# Substitutions in a minibinder against a poly A polymerase head domain-containing protein

The target was a poly A polymerase head domain-containing protein.

Target sequence: MKIDLSKLNYSFKKKPVLVGGGAMEYYGLRKSGKDIDFVAHDDDVFELIKLYPHRVKDLFGDLGVCPHIFEIWRTICYFDYSYYKENAIEKDDYYIISLEKLLVMKALAMKKAKYLKDVHLITEHILSNQGLKYEEQRRLNKRILSQIENIVYIEKTD

Starting binder sequence: MRRDRRRREIFVFALVNLSYLFGKEQFVTLIQVIFTVDDEEAAAELADAVFAYRKNPDEEYLLERFDRFVRRI

Co-folded model of the target and the binder:
């Protein structure tokens, strides 16, 4: 799978981080839905807002700009670009959120059946593949723990 | 202080949600993966606190046990 950012007519200063259904598809867990979700650095989000002011969204305090099929968020669940970039997989034009952070996001929303199914897909993958990536994931996850006091709480998990 | 409390709540409530899907052994393994810890005993203690929270909700207790877990690892 490769996502084409050219419809944005914008060159990112810092590679955005793919999250949501696109990340699920990257890991081979299910096909992505219609929307393509990113978290991007403030500098890029604010420039995109200037280009697409009619597409700005405020979702319970998370600010985003949503042109075409893209949803480009400054924060999701009040976690910002720095949090989501940490331990992400680097690709040519974007990063991919780490699997454990994707799991946390889905677990917060799992009252909805679609996201509960995503939790099952992710956890089955983790438990079945633990040995192949365990050491790399261990190192990467320690950085998440060091950031606990810097994580901004969200109230919109419904 | 308020910001710190909310950040901890995000992780503990994600763990509470996940705990409904697994038995203790699998849940301890998931804690170890999510937080990259070799210390199974620490992960099991956090798992116990989460299971106890489900029966007797006490957010302050769960947050204190989470803080203890974080300091230990």
């Amino acid at each position: 799978m490769k996502i084409d950012l050219s419809k944005l007519n914008y060159s990112f200063k810092k590679k955005p981080v793919l999250v949501g259904g696109g990340a699920m598809e990257y890991y081979g867990l299910r096909k992505s839905g219609k929307d393509i979700d990113f978290v991007a650095h403030d500098d890029d989000v604010f420039e995109l807002i200037k280009l697409y002011p009619h597409r700005v969204k405020d979702l319970f305090g998370d600010l985003g700009v949503c042109p075409h099929i893209f949803e480009i968020w400054r924060t999701i669940c009040y976690f910002d670009y720095s949090y989501y970039k940490e331990n992400a997989i680097e690709k040519d034009d974007y990063y991919i959120i780490s699997l454990e952070k994707l799991l946390v996001m889905k677990a917060l929303a799992m009252k909805k059946a679609k996201y509960l199914k995503d939790v099952h897909l992710i956890t089955e993958h983790i438990l079945s593949n633990q040995g192949l990536k365990y050491e790399e994931q261990r190192r990467l996850n320690k950085r998440i723990l060091s950031q606990i006091e810097n994580i901004v709480y969200i109230e919109k998990t419904d | 202080m308020r910001r710190d409390r909310r950040r901890r709540e995000i992780f503990v409530f994600a763990l509470v949600n996940l705990s409904y899907l697994f038995g203790k052994e699998q849940f301890v393994t998931l804690i170890q993966v999510i937080f990259t810890v070799d210390d199974e005993e620490a992960a099991a203690e956090l798992a116990d606190a989460v299971f106890a929270y489900r029966k007797n909700p006490d957010e302050e207790y769960l947050l204190e046990r989470f803080d203890r877990f974080v300091r230990r690892i």

All structures and outcomes described here were computed, and none was measured in an experiment.

## Helix 1 and the loop after helix 2

When alanine in place of Leu18 and tyrosine in place of Thr36 were introduced into the binder, the predicted complex was weaker. Leu18, in helix 1, had rested against target Ala107, whereas the loop residue Thr36 had made no lasting contact. The variant could not be placed reliably on the target. Shortening the leucine may have left a nonpolar gap, although the substitutions were not separated. The starting sequence remained the working design.

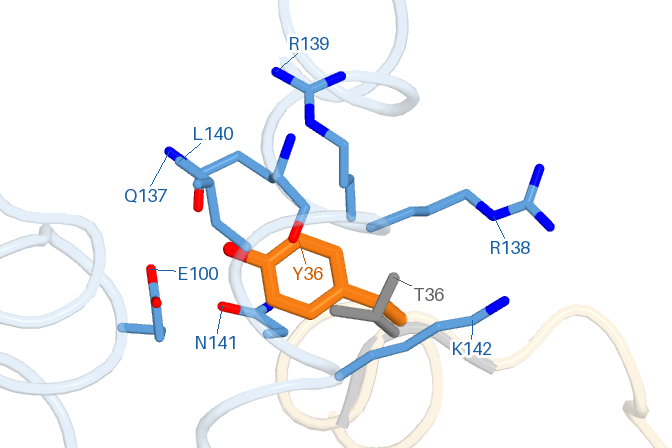
Tyrosine in place of Thr36, overlaid on the earlier pose near target Glu100, Gln137 and Asn141, with the old side chain gray, the new one orange and target residues blue. In every panel, a dashed line is a polar contact in that particular model; a bond that most other predictions lack is treated as absent in the text.

The change to isoleucine in place of Arg7 and threonine in place of Asn17, both in helix 1, was predicted to hurt binding. Arg7 had lacked a steady partner, but Asn17 had hydrogen-bonded to the backbone of target Ala107 and lain against target Met110. No dependable binding position emerged, and the pair was dropped. One possible cause was that threonine could not reach the backbone as the asparagine amide had.

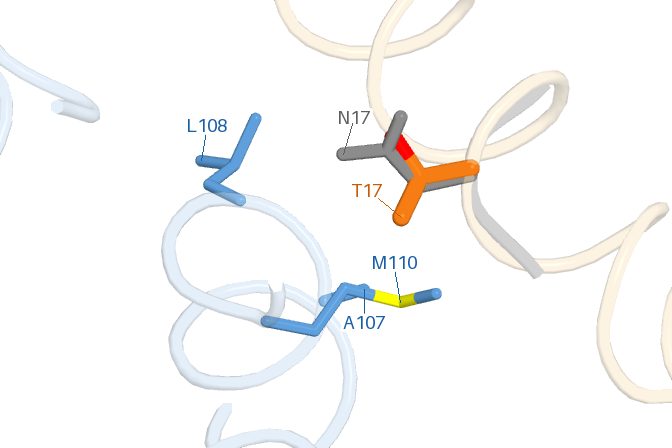
Threonine in place of Asn17, overlaid on the earlier pose beside target Ala107, Leu108 and Met110.

On the next prediction, tyrosine in place of both Arg6 and Phe11 made binding far stronger. Phe11, in helix 1, had contacted target Val104. Tyr11 kept that contact, added one with target Phe79 and formed a hydrogen bond to target Tyr83. Arg6 had only grazed target Glu155, and Tyr6 found no consistent partner in this structure. The contacts pointed to Tyr11, which offered both a ring for packing and a polar hydroxyl, but its contribution was not isolated. Both tyrosines entered the working design.

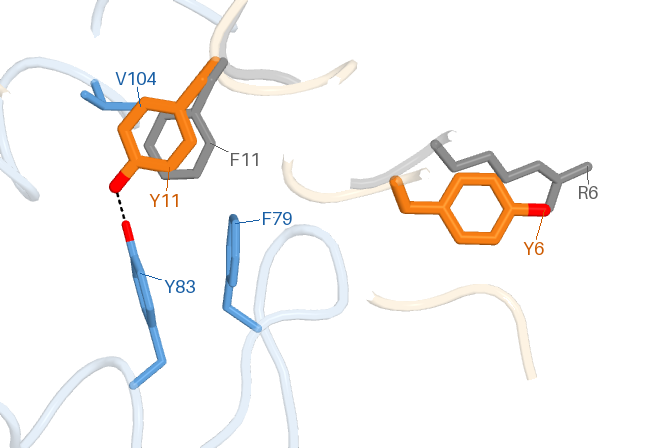
Tyrosine in place of Phe11 and Arg6, with the old binder overlaid on the new pose and target Phe79, Tyr83 and Val104 drawn.

## The turn into helix 2

With isoleucine in place of Glu25, the binder's expected affinity held about steady. This helix 2 position went from brushing target Leu132 to brushing target Thr157 and Asp158. The binder also shifted, so that its Phe13 met target Leu108 while its Ile10 left target Cys77. Position 25 appeared too peripheral for the lost charge to matter much, and glutamate was retained.

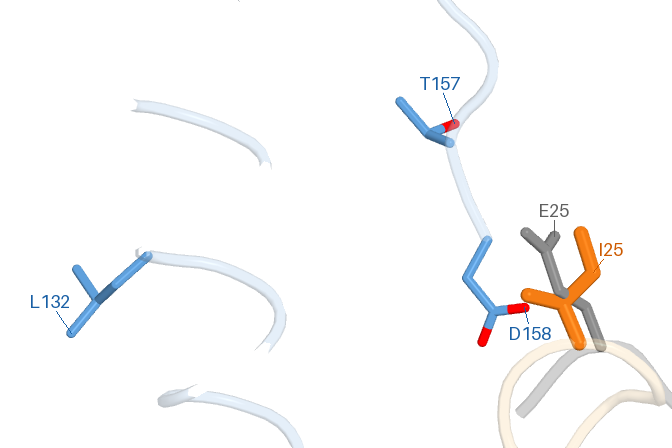
Isoleucine in place of Glu25, with target Leu132, Thr157 and Asp158.

Upon introduction of asparagine in place of Phe22 and proline in place of Gln26, the modelled complex formed less readily. The loop residue Phe22 had covered target Thr123 and Leu127, whereas Asn22 hydrogen-bonded to target Asn141. Pro26 sat against target Leu127 and Gln137, which Gln26 had scarcely reached, and binder Leu21 gained contact with target Val119. These additions may not have offset the lost aromatic packing, and proline may also have constrained the start of helix 2. Neither substitution was kept.

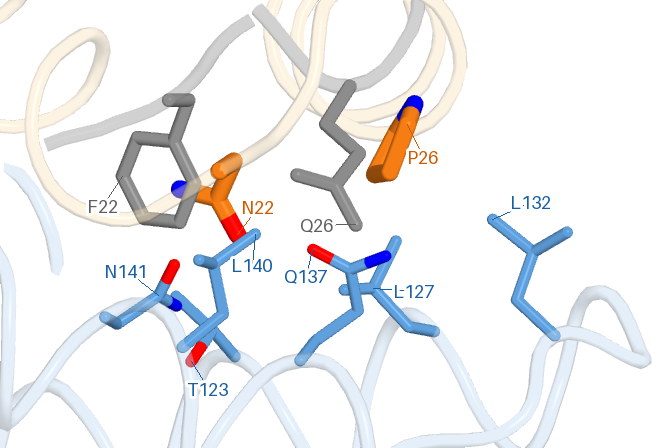
Asparagine in place of Phe22 and proline in place of Gln26, with target Thr123, Leu127, Gln137 and Asn141.

## The target-facing sides of both helices

Of the working design and a variant with arginine in place of Tyr11 and leucine in place of Ile34, the better predicted binder was by far the working design. Tyr11 had engaged target Phe79, Tyr83 and Val104, and Ile34 in helix 2 had fitted against target Leu103 and Val104. The variant's position was uncertain. A charged side chain probably suited the largely nonpolar site of Tyr11 poorly, though the different branching of leucine could also have contributed.

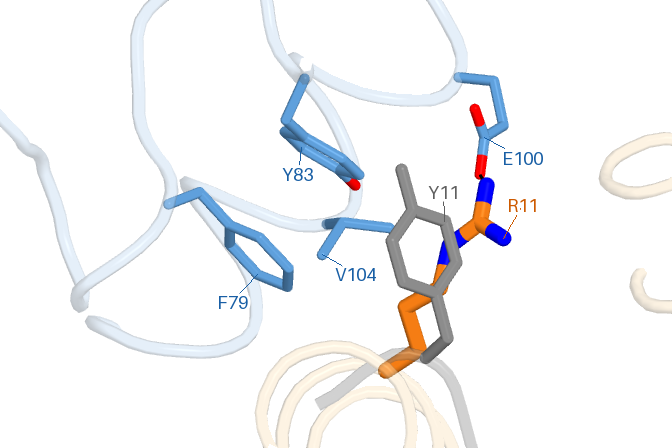
Arginine in place of Tyr11, with target Phe79, Tyr83, Glu100 and Val104.

When tyrosine in place of Ile34 was introduced alone, the computed complex was far weaker. No reliable arrangement replaced the one in which isoleucine had met target Leu103 and Val104. The space beside these aliphatic residues seemed unable to take a large ring with a polar tip, and isoleucine stayed.

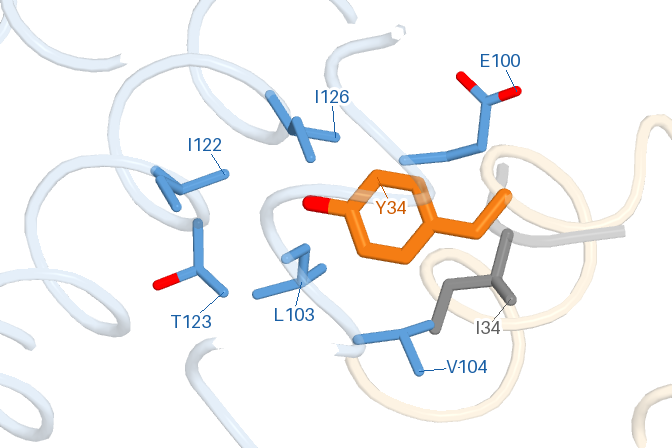
Tyrosine in place of Ile34, overlaid on the earlier pose among target Leu103, Val104, Ile122 and Ile126.

The change to asparagine in place of Arg7 and tyrosine in place of Asn17 hurt predicted binding severely. In the working design, Arg7 lay along target Phe79, and Asn17 still bonded to the backbone of target Ala107. The variant had no well-defined placement and was set aside. Tyrosine may have been too bulky for that close approach to the backbone, and asparagine too short to reach target Phe79.

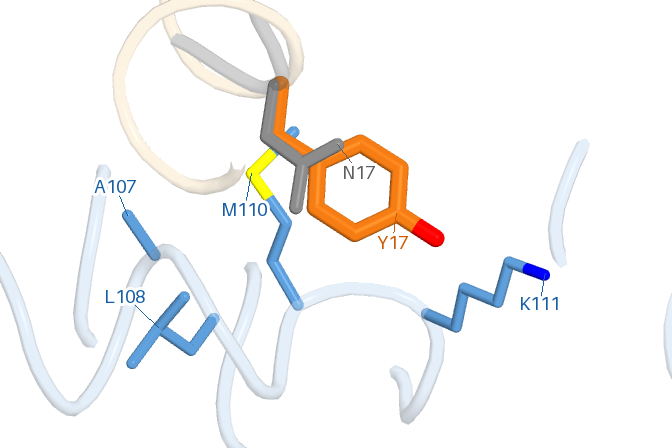
Tyrosine in place of Asn17, overlaid on the earlier pose near target Ala107, Leu108, Met110 and Lys111.

According to the prediction, glutamate in place of Tyr11 with methionine in place of Leu18 made binding far weaker. The new contacts could not be assigned. Glutamate removed the ring that had faced target Phe79 and Val104 and, like arginine, brought a charge that would be costly to bury. Any effect of methionine, where leucine had met target Ala107, could not be distinguished. The working design was unchanged.

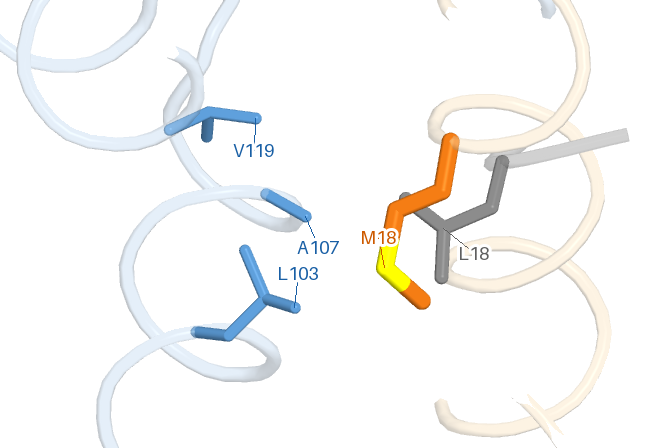
Methionine in place of Leu18, with target Leu103, Ala107 and Val119.

When the binder carried glutamate in place of Gln26, its expected affinity stayed about level. Glu26 settled against target Leu127, which glutamine had touched only lightly, and binder Phe13 gained contact with target Leu108. This edge of helix 2 apparently tolerated a charged residue of similar size without benefiting from it. The substitution was not carried forward.

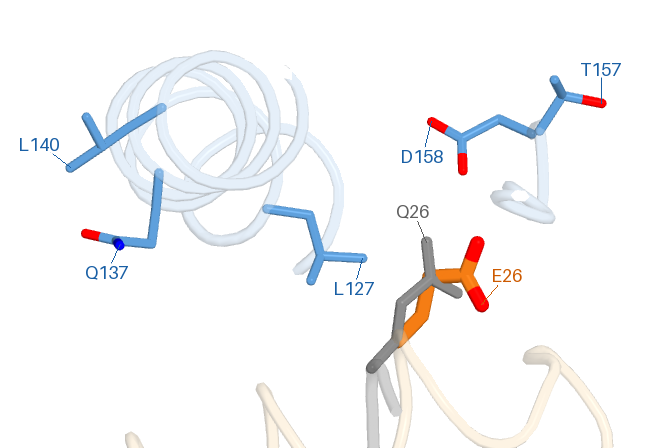
Glutamate in place of Gln26, with target Leu127, Gln137 and Leu140.

With isoleucine in place of both Asn17 and Phe22, the modelled complex formed far less readily. The binder found no trustworthy position, and the variant was discarded. An isoleucine side chain could neither reproduce the hydrogen bond from Asn17 to target Ala107 nor offer target Thr123 and Leu127 the broad face of Phe22. Either loss might have accounted for the result.

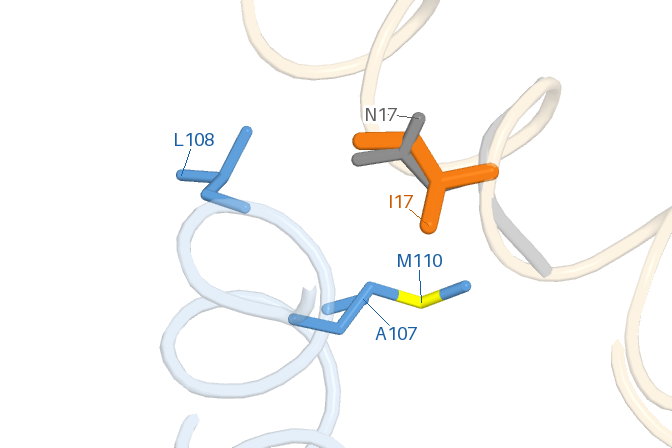
Isoleucine in place of Asn17, overlaid on the earlier pose beside target Ala107, Leu108 and Met110.

Between the working design and a variant with arginine in place of Ile34, the prediction strongly favored the working design. The variant's contacts remained unresolved. As with tyrosine, a larger and more polar residue had replaced the partner of target Leu103 and Val104, which suggested a need for a compact hydrophobic side chain despite the nearby target Glu100.

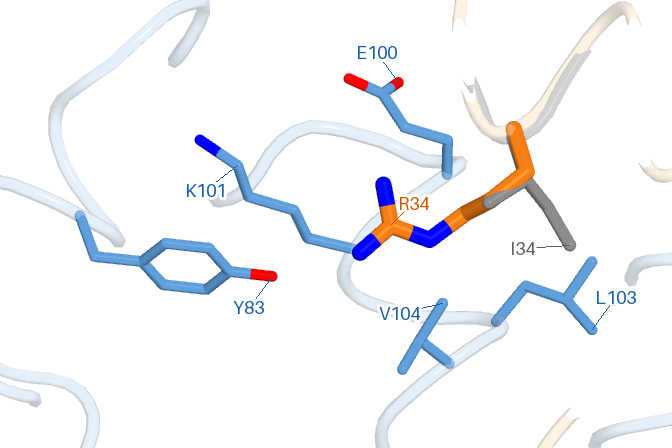
Arginine in place of Ile34, overlaid on the earlier pose near target Glu100, Lys101, Leu103 and Val104.

When tryptophan in place of Tyr11 was introduced, the predicted complex was far weaker. The binder could no longer be positioned with confidence, so aromatic character alone was evidently insufficient. The larger indole may have crowded target Phe79 and Val104, and it lacked the tyrosine hydroxyl for bonding to target Tyr83. Tyr11 was retained.

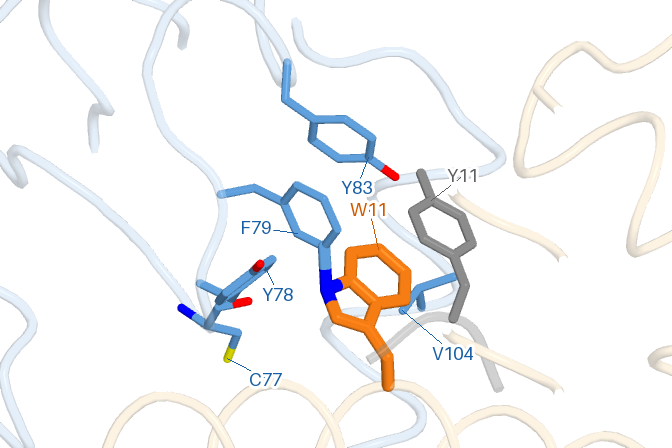
Tryptophan in place of Tyr11, with target Phe79, Tyr83 and Val104.

## The rim around binder positions 13, 33 and 36

The change to glutamate in place of Val33 and arginine in place of Thr36 was predicted to help binding. Glu33, in helix 2, leaned on target Ile126 as valine had. In the following loop, where threonine had lacked a stable contact, Arg36 reached target Asn87 and Glu100 and formed a salt bridge with the latter. Elsewhere, binder Arg5 gained a salt bridge to target Glu86, and binder Gln26 met target Leu132. Charge pairing with this acidic patch was a plausible explanation, though neither substitution was tested alone. Both joined the working design.

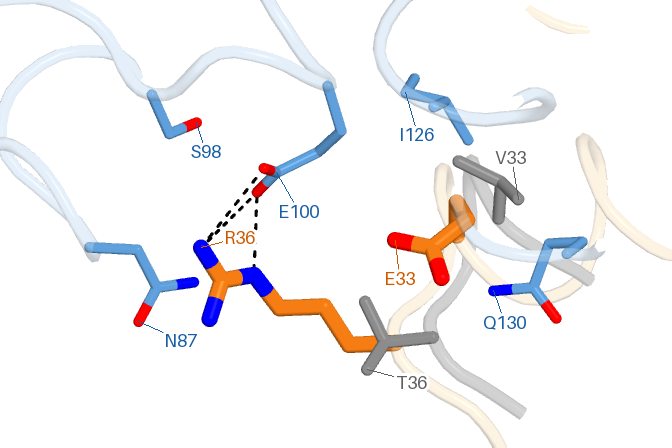
Glutamate in place of Val33 and arginine in place of Thr36, with target Asn87, Glu100 and Ile126.

On the next prediction, tyrosine in place of Phe13 made binding stronger. Both rings extended from helix 1 onto target Val152, and the hydroxyl showed no new hydrogen bond. Binder Tyr20 lost contact with target Asn150, as did binder Gln26 with target Leu132. The contacts therefore did not explain the gain. Tyr13 was carried forward.

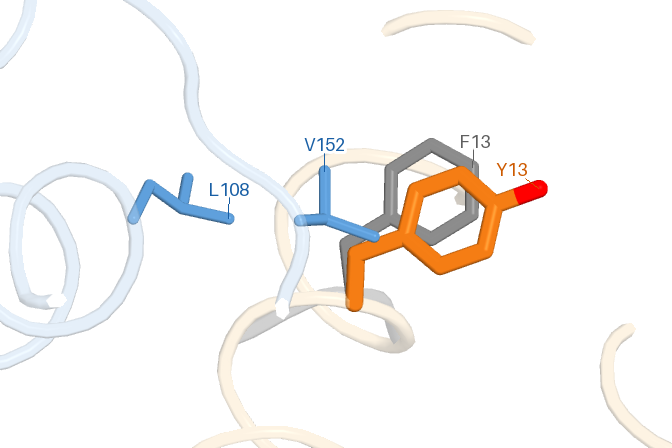
Tyrosine in place of Phe13, with target Leu108 and Val152.

When the binder carried alanine in place of Gln26 and isoleucine in place of Glu33, its expected affinity fell. Ala26 only skimmed target Leu127 and Leu132, whereas glutamine had rested on the former. Ile33 kept contact with target Ile126 and added target Gln130. Binder Tyr11 gained packing against target Tyr83, but binder Arg36 lost its packing against target Glu100. The losses may have outweighed the gains, and the pair was not adopted.

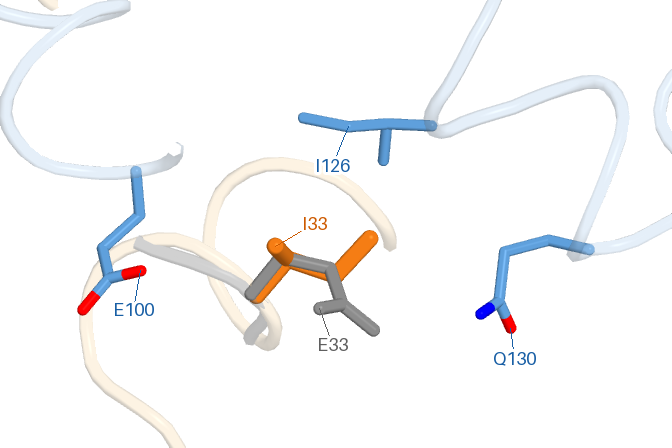
Isoleucine in place of Glu33, with target Glu100, Ile126 and Gln130.

## The whole interface

The best design carried tyrosine in place of Arg6, Phe11 and Phe13, glutamate in place of Val33 and arginine in place of Thr36. It was predicted to bind far better than the starting design, with a confidently modelled interface.

Final binder sequence: MRRDRYRREIYVYALVNLSYLFGKEQFVTLIQEIFRVDDEEAAAELADAVFAYRKNPDEEYLLERFDRFVRRI

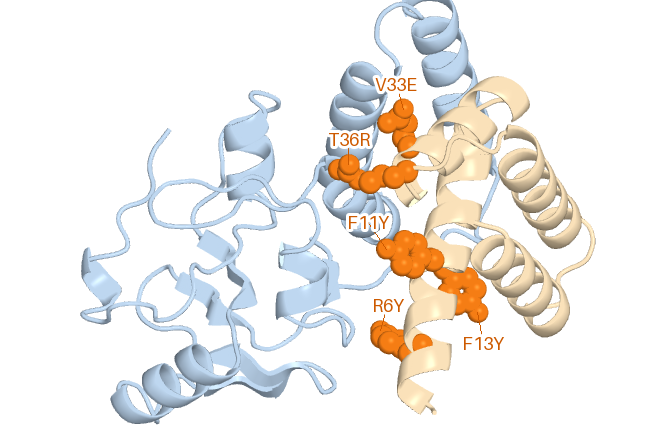
The final complex, with the target pale blue, the binder pale orange and side chains that differ from the start as orange spheres.

On helix 1, the predictions favored tyrosine at position 11, against target Phe79, Tyr83 and Val104, and asparagine at 17, which in the final complex bonded to the backbone of target Ala107 and Val152. Binder Ile10, Ala14, Leu18 and Leu21 supplied the surrounding nonpolar surface. Tyrosine was preferred to phenylalanine at 13, and binder Tyr6 lay against target Cys77 and Tyr78.

Beyond that helix, they favored phenylalanine at 22, which joined binder Leu30 on target Thr123 and Leu127, a compact isoleucine at 34, and glutamate at 33 together with an arginine at 36 that paired with target Glu100. Positions 25 and 26 each tolerated a change in charge. The clearest choices to avoid were tryptophan at 11 and tyrosine or arginine at 34. Charge at 11, replacement of Asn17 and smaller residues at 18 or 22 were also disfavored in the predictions, although that evidence came only from paired substitutions.